# Fitting a Helical Minibinder to a Nocardia Enzyme

A phenylalanine on one of the target's strands lay near the middle of the binding site, with aliphatic side chains beside it and charged residues around the rim. The target was a putative gamma-glutamylcyclotransferase from Nocardia, and the binder was a 65-residue miniprotein. All structures and binding effects described here were computed, and none was tested by experiment.

Target sequence: MQDYGATPAAGDAEVNEPGDEPRAAFPRAVAAGDALFAYGTLQFAPVLAALLGRAPRLRLGVARDWRVAALPGRRYPGLVPAAGRIAAGFVLGGLTRAEWEILDRFEDAEYDLRPIRVVLAPDGDEADPGETRAILSYVWTAEVTAADWLPETFAREELTAYVDRCERWRENGMPSEGW

Starting binder sequence: MIKALKNFVRIFLEYFKDYKNSEEIRKALEEFLKEVEKNPDESPEERIILFSKFVRKIEEILEKE

Predicted structure:
């Protein structure tokens, strides 16, 4: 049986519900549209295809005052506040409710899905100014390392095995276990 | 399209317009666009990596502030 390489270190997972107060007036998906700022493994088309069955359109984006950090014991990164830093990434639009549920089930419990400010590239030559917008992203809430996560290192060293892990996860009914 | 990418970077640079190193940032943009034009058959993965390197270059320039 093929191992996924590095098993996520979920030992810090808390079962405590933080005061899970709903947002005020609007559900996230309806008010913000269906966009996600992907700064890590979800930037890669093969990962998206393995999880969702398709690769959504990607638009360039950056988030000022955020850092894409390497995580202890994990192959995937975390987005954390960091004054003066710049997180590079892509914005995925057009995610269905079912696709959001897949991502939310897939993502580590230590992520918190919340809006952040993203400078977004215009979509084609339309009159869209490509402004800063509030876009959902999986913000990391646990320990990080001092090292930045680098997409070229991931692509070279981890991507193939990670895609296999995603494919197996889907085939096994979408629980992340025993791998 | 190169024009859409130039518009993105113009907006990105407007975000940093008050920085003393704005000329070096503009040069980094020119190098990035040159790399994009040099490899028109690049994969989406190569694009991600190239963009990430561009942003890291911007951070290096800003650190000299």
């Amino acid at each position: 049986m093929q191992d996924y390489g590095a098993t996520p270190a979920a030992g810090d997972a808390e079962v405590n519900e933080p005061g899970d107060e709903p947002r005020a007036a609007f559900p996230r998906a309806v008010a913000a549209g269906d966009a996600l700022f992907a700064y890590g493994t979800l930037q890669f088309a093969p990962v998206l295809a393995a999880l969702l069955g398709r690769a959504p359109r990607l638009r360039l984006g950056v988030a000022r005052d955020w850092r894409v950090a390497a995580l202890p014991g994990r192959r995937y990164p975390g987005l954390v506040p960091a004054a003066g830093r710049i997180a590079a990434g892509f914005v995925l639009g057009g995610l269905t409710r079912a696709e959001w549920e897949i991502l939310d089930r897939f993502e580590d419990a230590e992520y918190d899905l919340r809006p952040i400010r993203v400078v977004l590239a215009p979509d084609g030559d339309e009159a869209d100014p490509g402004e800063t917008r509030a876009i959902l992203s999986y913000v990391w809430t646990a320990e990080v390392t001092a090292a930045d996560w680098l997409p070229e290192t991931f692509a070279r060293e981890e991507l193939t095995a990670y895609v296999d892990r995603c494919e197996r996860w889907r085939e096994n009914g979408m629980p992340s276990e025993g791998w | 399209m190169i024009k859409a990418l130039k518009n993105f970077v113009r907006i990105f640079l407007e975000y940093f317009k008050d920085y003393k190193n704005s000329e070096e940032i503009r040069k980094a943009l020119e190098e990035f666009l040159k790399e994009v034009e040099k490899n028109p058959d690049e994969s989406p993965e190569e694009r991600i990596i190239l963009f990430s390197k561009f942003v890291r270059k911007i951070e290096e320039i800003l650190e000299k502030e």

The binder used its first and third helices. From the first, Phe8, Phe12 and Tyr15 lay along a stretch of the target that included Leu60, Val62 and Val119. From the third, Ile48 and Phe51 met the target's Phe90, while Arg56 and Glu59 formed salt bridges with its Glu152 and Arg85. In each round, mutations were made in the baseline, the best design up to that point, and judged against it.

## Phenylalanine 51 to isoleucine and glutamate 59 to leucine

Changing phenylalanine 51 to isoleucine and glutamate 59 to leucine, both in the binder's third helix, was strongly disfavored by the calculation. Phe51 had covered the target's Leu60, Val62, Ala88 and Phe90. Glu59 had rested against Arg85 and Ile86, pairing with the arginine's charge and hydrogen bonding to the isoleucine's backbone. The double mutant could not be placed reliably on the target. Either the smaller side chain or the lost polar interactions might have been responsible, and the baseline was kept.

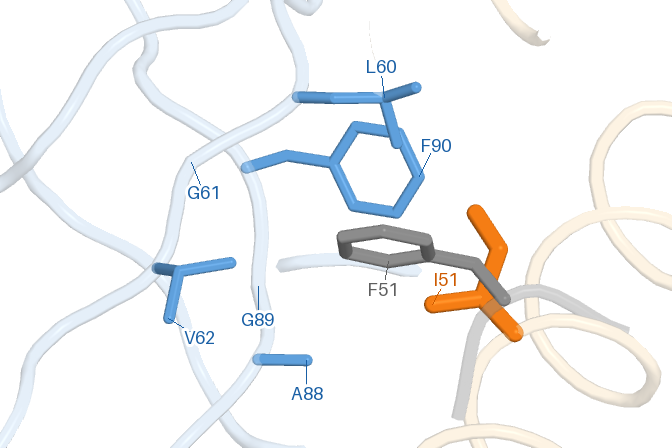
Phenylalanine 51 to isoleucine near the target's Leu60, Val62, Ala88 and Phe90, with the old side chain gray, the new one orange and target residues blue. Here and below, any dashes link polar atoms that lie close in one sampled model; the text goes by what most predictions agree on, which may be fewer bonds.

## Phenylalanine 51 to glutamine

On its own, phenylalanine 51 to glutamine was predicted to impair binding severely. Again no dependable bound arrangement emerged. An amide is costly to bury without hydrogen-bonding partners, and it probably made a poor substitute for a broad ring on the hydrophobic patch around the target's Val62 and Phe90. Phe51 stayed.

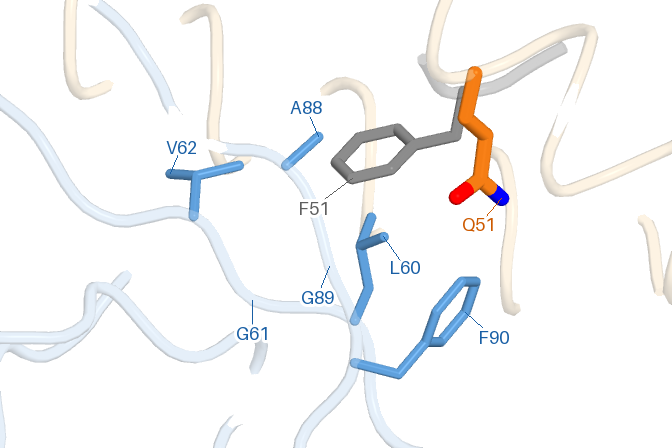
Phenylalanine 51 to glutamine beside the target's Leu60, Val62, Ala88 and Phe90.

## Glutamate 59 to isoleucine

The single mutation of glutamate 59 to isoleucine ranked far worse, and its position on the target was likewise uncertain. Isoleucine, like leucine, can neither pair with the target's Arg85 nor accept a hydrogen bond from the backbone of Ile86. The carboxylate therefore seemed to anchor this end of the helix, and it was retained.

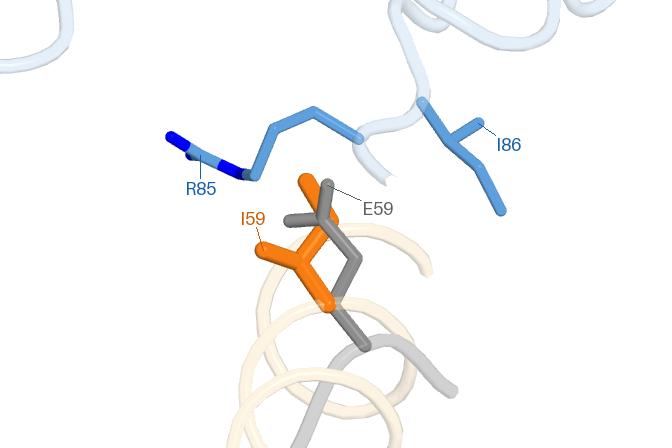
Glutamate 59 to isoleucine beside the target's Arg85 and Ile86.

## Alanine 4 to glutamine

Predicted affinity increased when alanine 4, early in the first helix, was changed to glutamine. The alanine had only grazed the target's Pro122. Glutamine reached Leu60 and hydrogen bonded to the backbone of both Leu58 and Leu60, plausibly satisfying polar groups exposed at a strand edge.

Contacts shifted along the helix as well. The binder's Asn7 met Pro122 and Phe8 met Val119, while Tyr15 left Val119, and Phe16 and Tyr19 lost their contacts with Arg64. This design became the baseline.

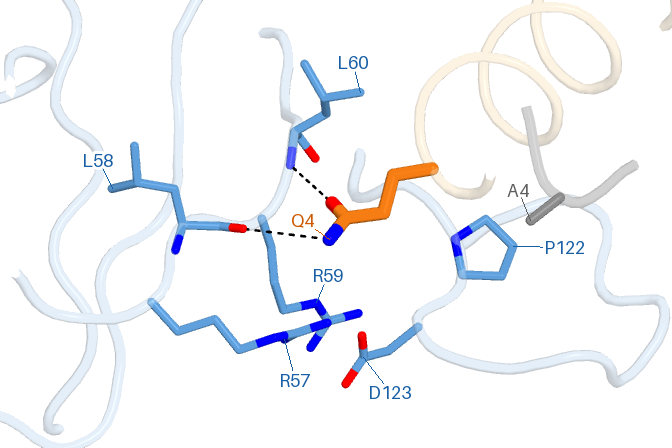
Alanine 4 to glutamine near the target's Leu58, Leu60, Pro122 and Asp123, with the old binder superimposed on the new pose.

## Leucine 62 to phenylalanine

Leucine 62 to phenylalanine, near the end of the third helix, was predicted to be neutral. The leucine had just brushed the target's Ile86, and the ring found no lasting partner. Elsewhere, the binder's Gln4 lost its hydrogen bond to the Leu60 backbone and Phe8 lost touch with Leu60, at no evident cost. The mutation was not adopted.

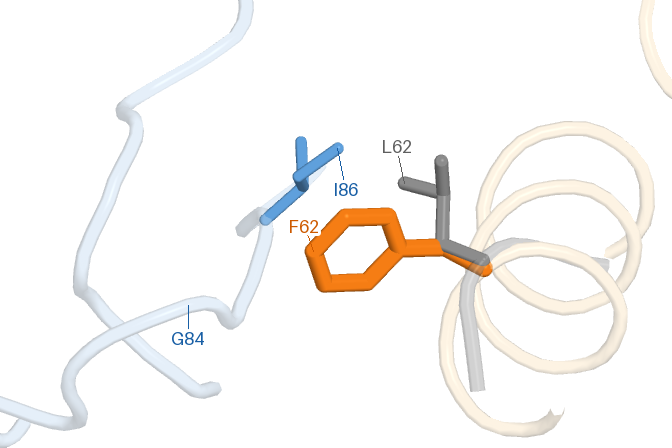
Leucine 62 to phenylalanine near the target's Gly84 and Ile86.

## Leucine 62 to methionine

Changing leucine 62 to methionine also left the ranking essentially unchanged. The flexible chain made only glancing contact with the target's Gly84 and Ile86. This position apparently lay too far out for added hydrophobic surface to matter, and leucine remained.

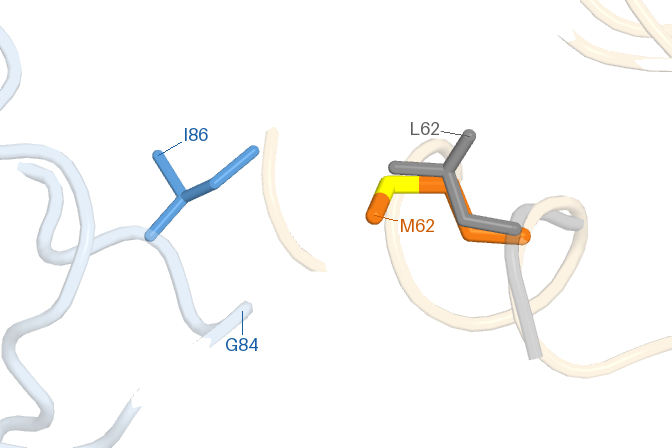
Leucine 62 to methionine near the target's Gly84 and Ile86.

## Lysine 3 to isoleucine and glutamate 45 to lysine

Together, lysine 3 to isoleucine and glutamate 45 to lysine had little predicted effect on binding. In the first helix, a salt bridge to the target's Asp125 gave way to a light touch on Gly124. In the third, Lys45 lay against Phe44 as the glutamate had, and also reached Ala155. The binder's Ile11 and Tyr15 picked up Ala121 and Val119, respectively. Gains and losses may have cancelled, or both positions may have been tolerant. Neither mutation was kept.

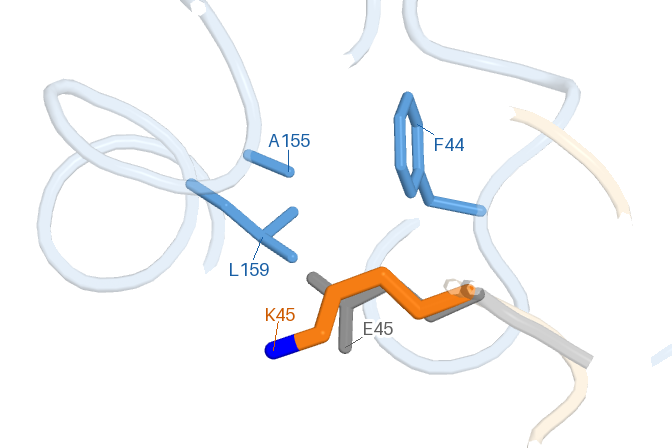
Glutamate 45 to lysine beside the target's Phe44, Ala155 and Leu159.

## Phenylalanine 8 to methionine

The calculation favored phenylalanine 8 to methionine in the first helix. Methionine preserved the ring's contacts with the target's Leu60, Gly61, Val62 and Ala121 but gave up Val119 and Leu120. The binder's Ile11 and Tyr15 now reached Val119, and Gln4 gained a hydrogen bond to Asp123 while ceasing to pack against Leu60. A slimmer, more pliable side chain may have let its neighbors settle more closely. Met8 joined the baseline.

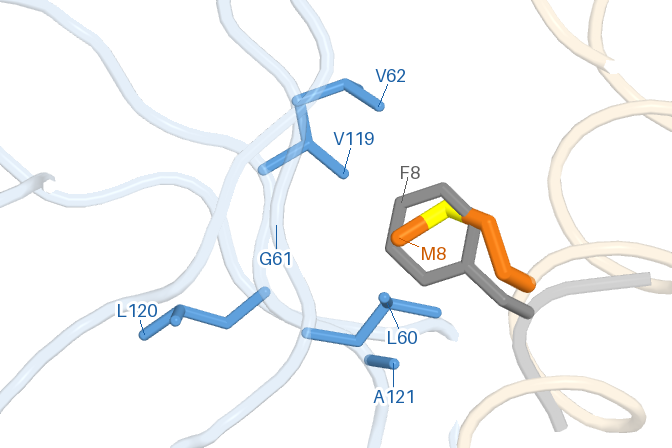
Phenylalanine 8 to methionine among the target's Leu60, Gly61, Val62, Val119, Leu120 and Ala121.

## Tyrosine 15 to histidine

Tyrosine 15 to histidine, farther along the first helix, ranked about level with the baseline. Tyrosine had lain against the target's Arg64 and Val119. The smaller ring stayed on Arg64 and added a hydrogen bond to it, but no longer reached Val119, while the binder's Gln4 came to rest on Asp123. The polar gain perhaps offset the hydrophobic loss, and tyrosine was kept.

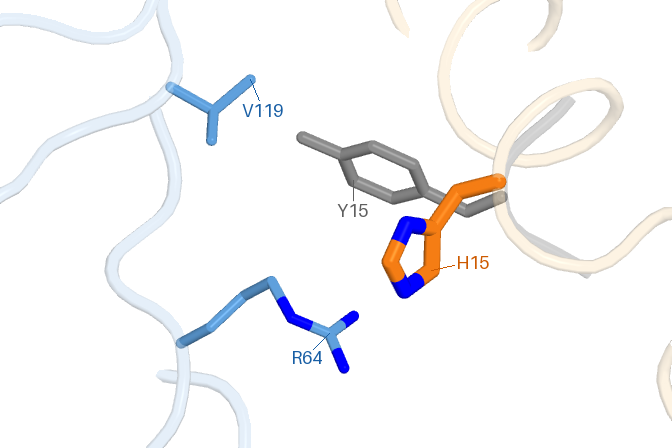
Tyrosine 15 to histidine beside the target's Arg64 and Val119.

## Glutamate 45 to methionine

Predicted affinity hardly moved with glutamate 45 to methionine. The new side chain kept the target's Phe44 and extended to Leu159. The binder's Gln4 added packing on Leu60 and Asp123, but Glu59 came near the like-charged Asp148. Acidic, basic and nonpolar residues had all reached Phe44 from position 45, suggesting that a long side chain sufficed whatever its tip. The baseline stood.

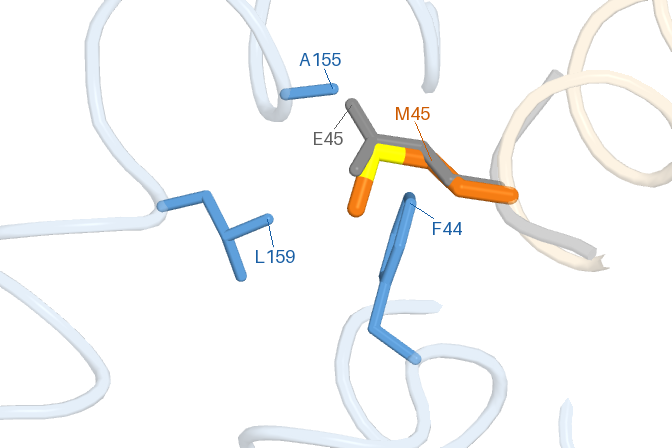
Glutamate 45 to methionine beside the target's Phe44, Ala155 and Leu159.

## Leucine 5 to alanine and tyrosine 15 to tryptophan

Leucine 5 to alanine, combined with tyrosine 15 to tryptophan, was predicted to improve binding. Shortening residue 5 left it only faintly in contact with the target's Leu60, whereas the larger ring at 15 held Arg64 and Val119 and added Val62. The binder's Gln4 settled against Arg59 and Leu60, Ile48 gained Pro151, and Met1 lost Phe90.

An indole suits a surface where valines adjoin an arginine, and alanine may have made room at the other end of the helix. Neither mutation was tried alone, so the credit could not be divided. Both were carried forward.

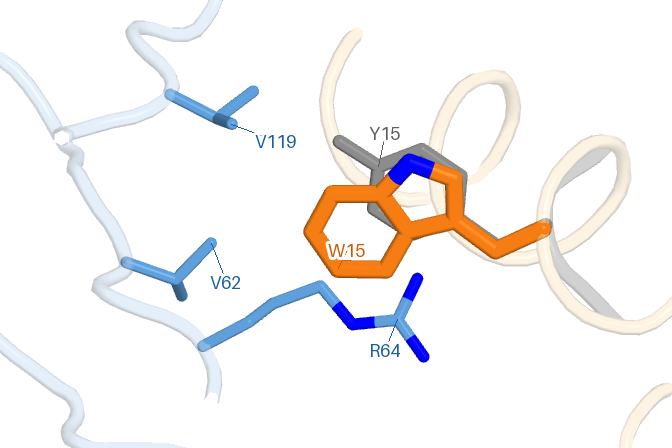
Tyrosine 15 to tryptophan beside the target's Val62, Arg64 and Val119.

## Serine 52 to glutamine

In the third helix, serine 52 to glutamine was predicted to be deleterious. Serine had simply rested on the target's Pro151. Glutamine kept that contact, pressed against Ala88, and hydrogen bonded to Gln43 and the Ala88 backbone, but the binder's Ile48 lost Pro151. The added contacts did not account for the outcome. Crowding, or the cost of stripping water from the amide, may have outweighed them. Serine was retained.

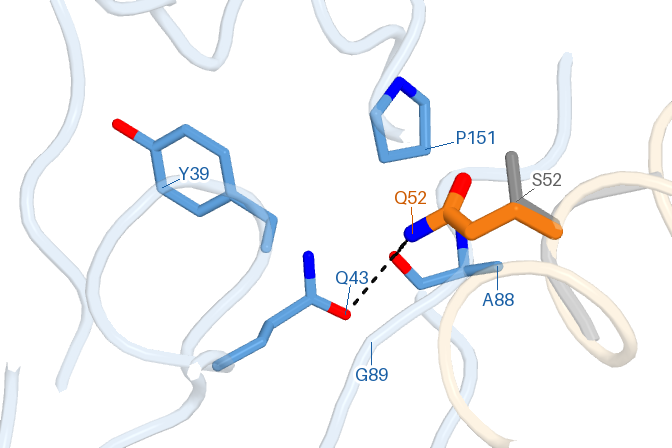
Serine 52 to glutamine among the target's Gln43, Ala88 and Pro151.

## Isoleucine 48 to leucine

The design carrying isoleucine 48 to leucine ranked worse. Both isomers contacted the target's Gln43, Phe44 and Phe90, but leucine missed Pro151. The binder's Glu45 also lost Ala155, although Gln4 gained Ala121. Since the two side chains are similar in size and hydrophobicity, the position of the branch probably decided the fit. Ile48 stayed.

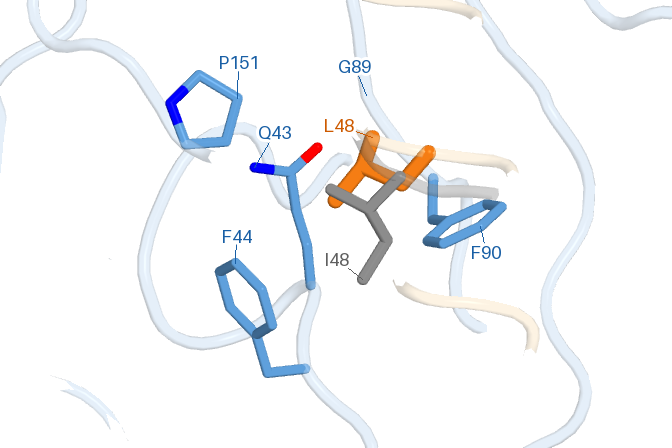
Isoleucine 48 to leucine among the target's Gln43, Phe44, Phe90 and Pro151.

## Methionine 1 to glutamine

The calculation was indifferent to methionine 1 to glutamine. The terminal methionine had leaned on the target's Leu60, and glutamine made no consistent contact. Chain ends are often mobile, which may explain why the loss mattered so little. The baseline was unchanged.

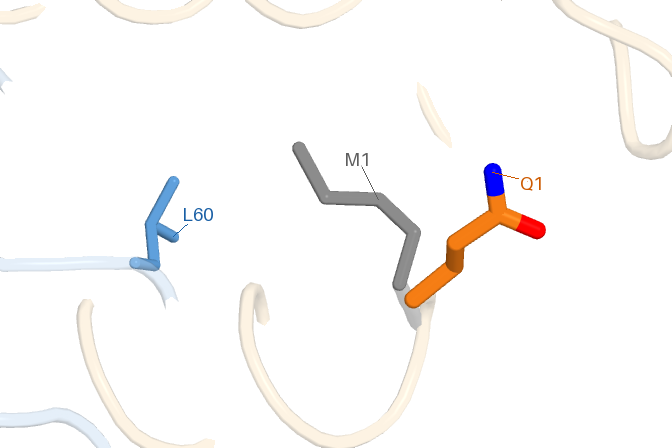
Methionine 1 to glutamine near the target's Leu60.

## Valine 55 to isoleucine

Valine 55 to isoleucine, in the third helix, was predicted to be neutral. Both residues sat on the target's Ile86 and Ala88, so the extra carbon found no new partner. The binder's Phe12 lost Ile86, and Glu59 approached the negatively charged Asp148. Valine was kept.

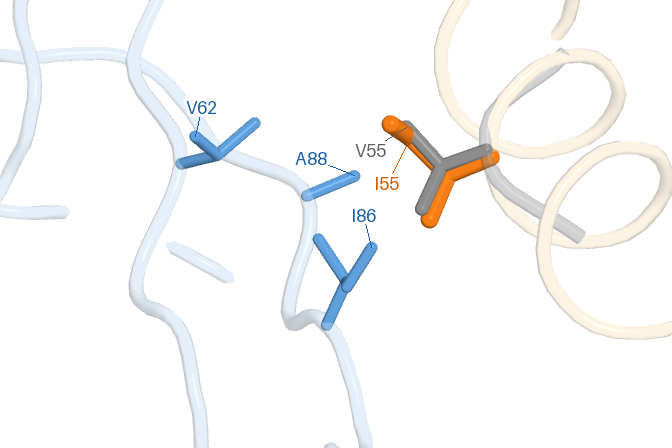
Valine 55 to isoleucine beside the target's Val62, Ile86 and Ala88.

## The resulting design

The best design carried Gln4, Ala5, Met8 and Trp15, all in the first helix. It ranked far better than the starting binder, and its interface was modeled with confidence.

Final binder sequence: MIKQAKNMVRIFLEWFKDYKNSEEIRKALEEFLKEVEKNPDESPEERIILFSKFVRKIEEILEKE

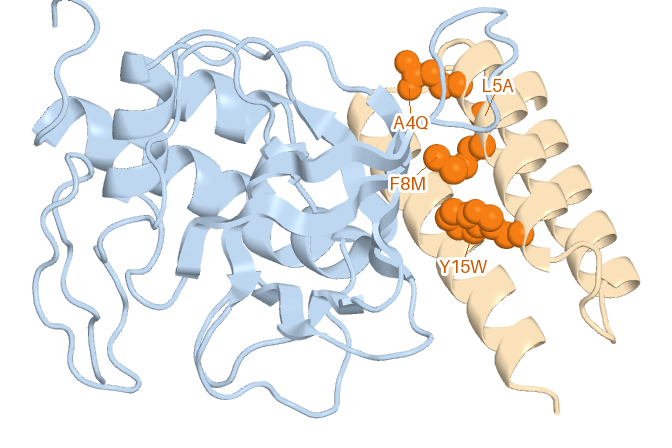
The final complex, with the target pale blue, the binder pale orange and side chains that differ from the start as orange spheres.

## What the target asked of a binder

On the binder's third helix, the predictions favored phenylalanine at 51 over the target's hydrophobic strands and glutamate at 59 against Arg85 and the Ile86 backbone. They also favored isoleucine at 48 between Phe44, Phe90 and Pro151, and a small residue at 52. Valine or isoleucine served at 55, and Arg56 paired with the target's Glu152 but was never varied.

On the first helix, they favored an amide at 4 that could reach the target's backbone, flexible methionine at 8, and tryptophan at 15 together with alanine at 5. Binder positions 1, 45 and 62 appeared tolerant. The changes predicted to be worth avoiding were a polar residue at 51, an aliphatic one at 59, a longer amide at 52 and a shifted branch at 48.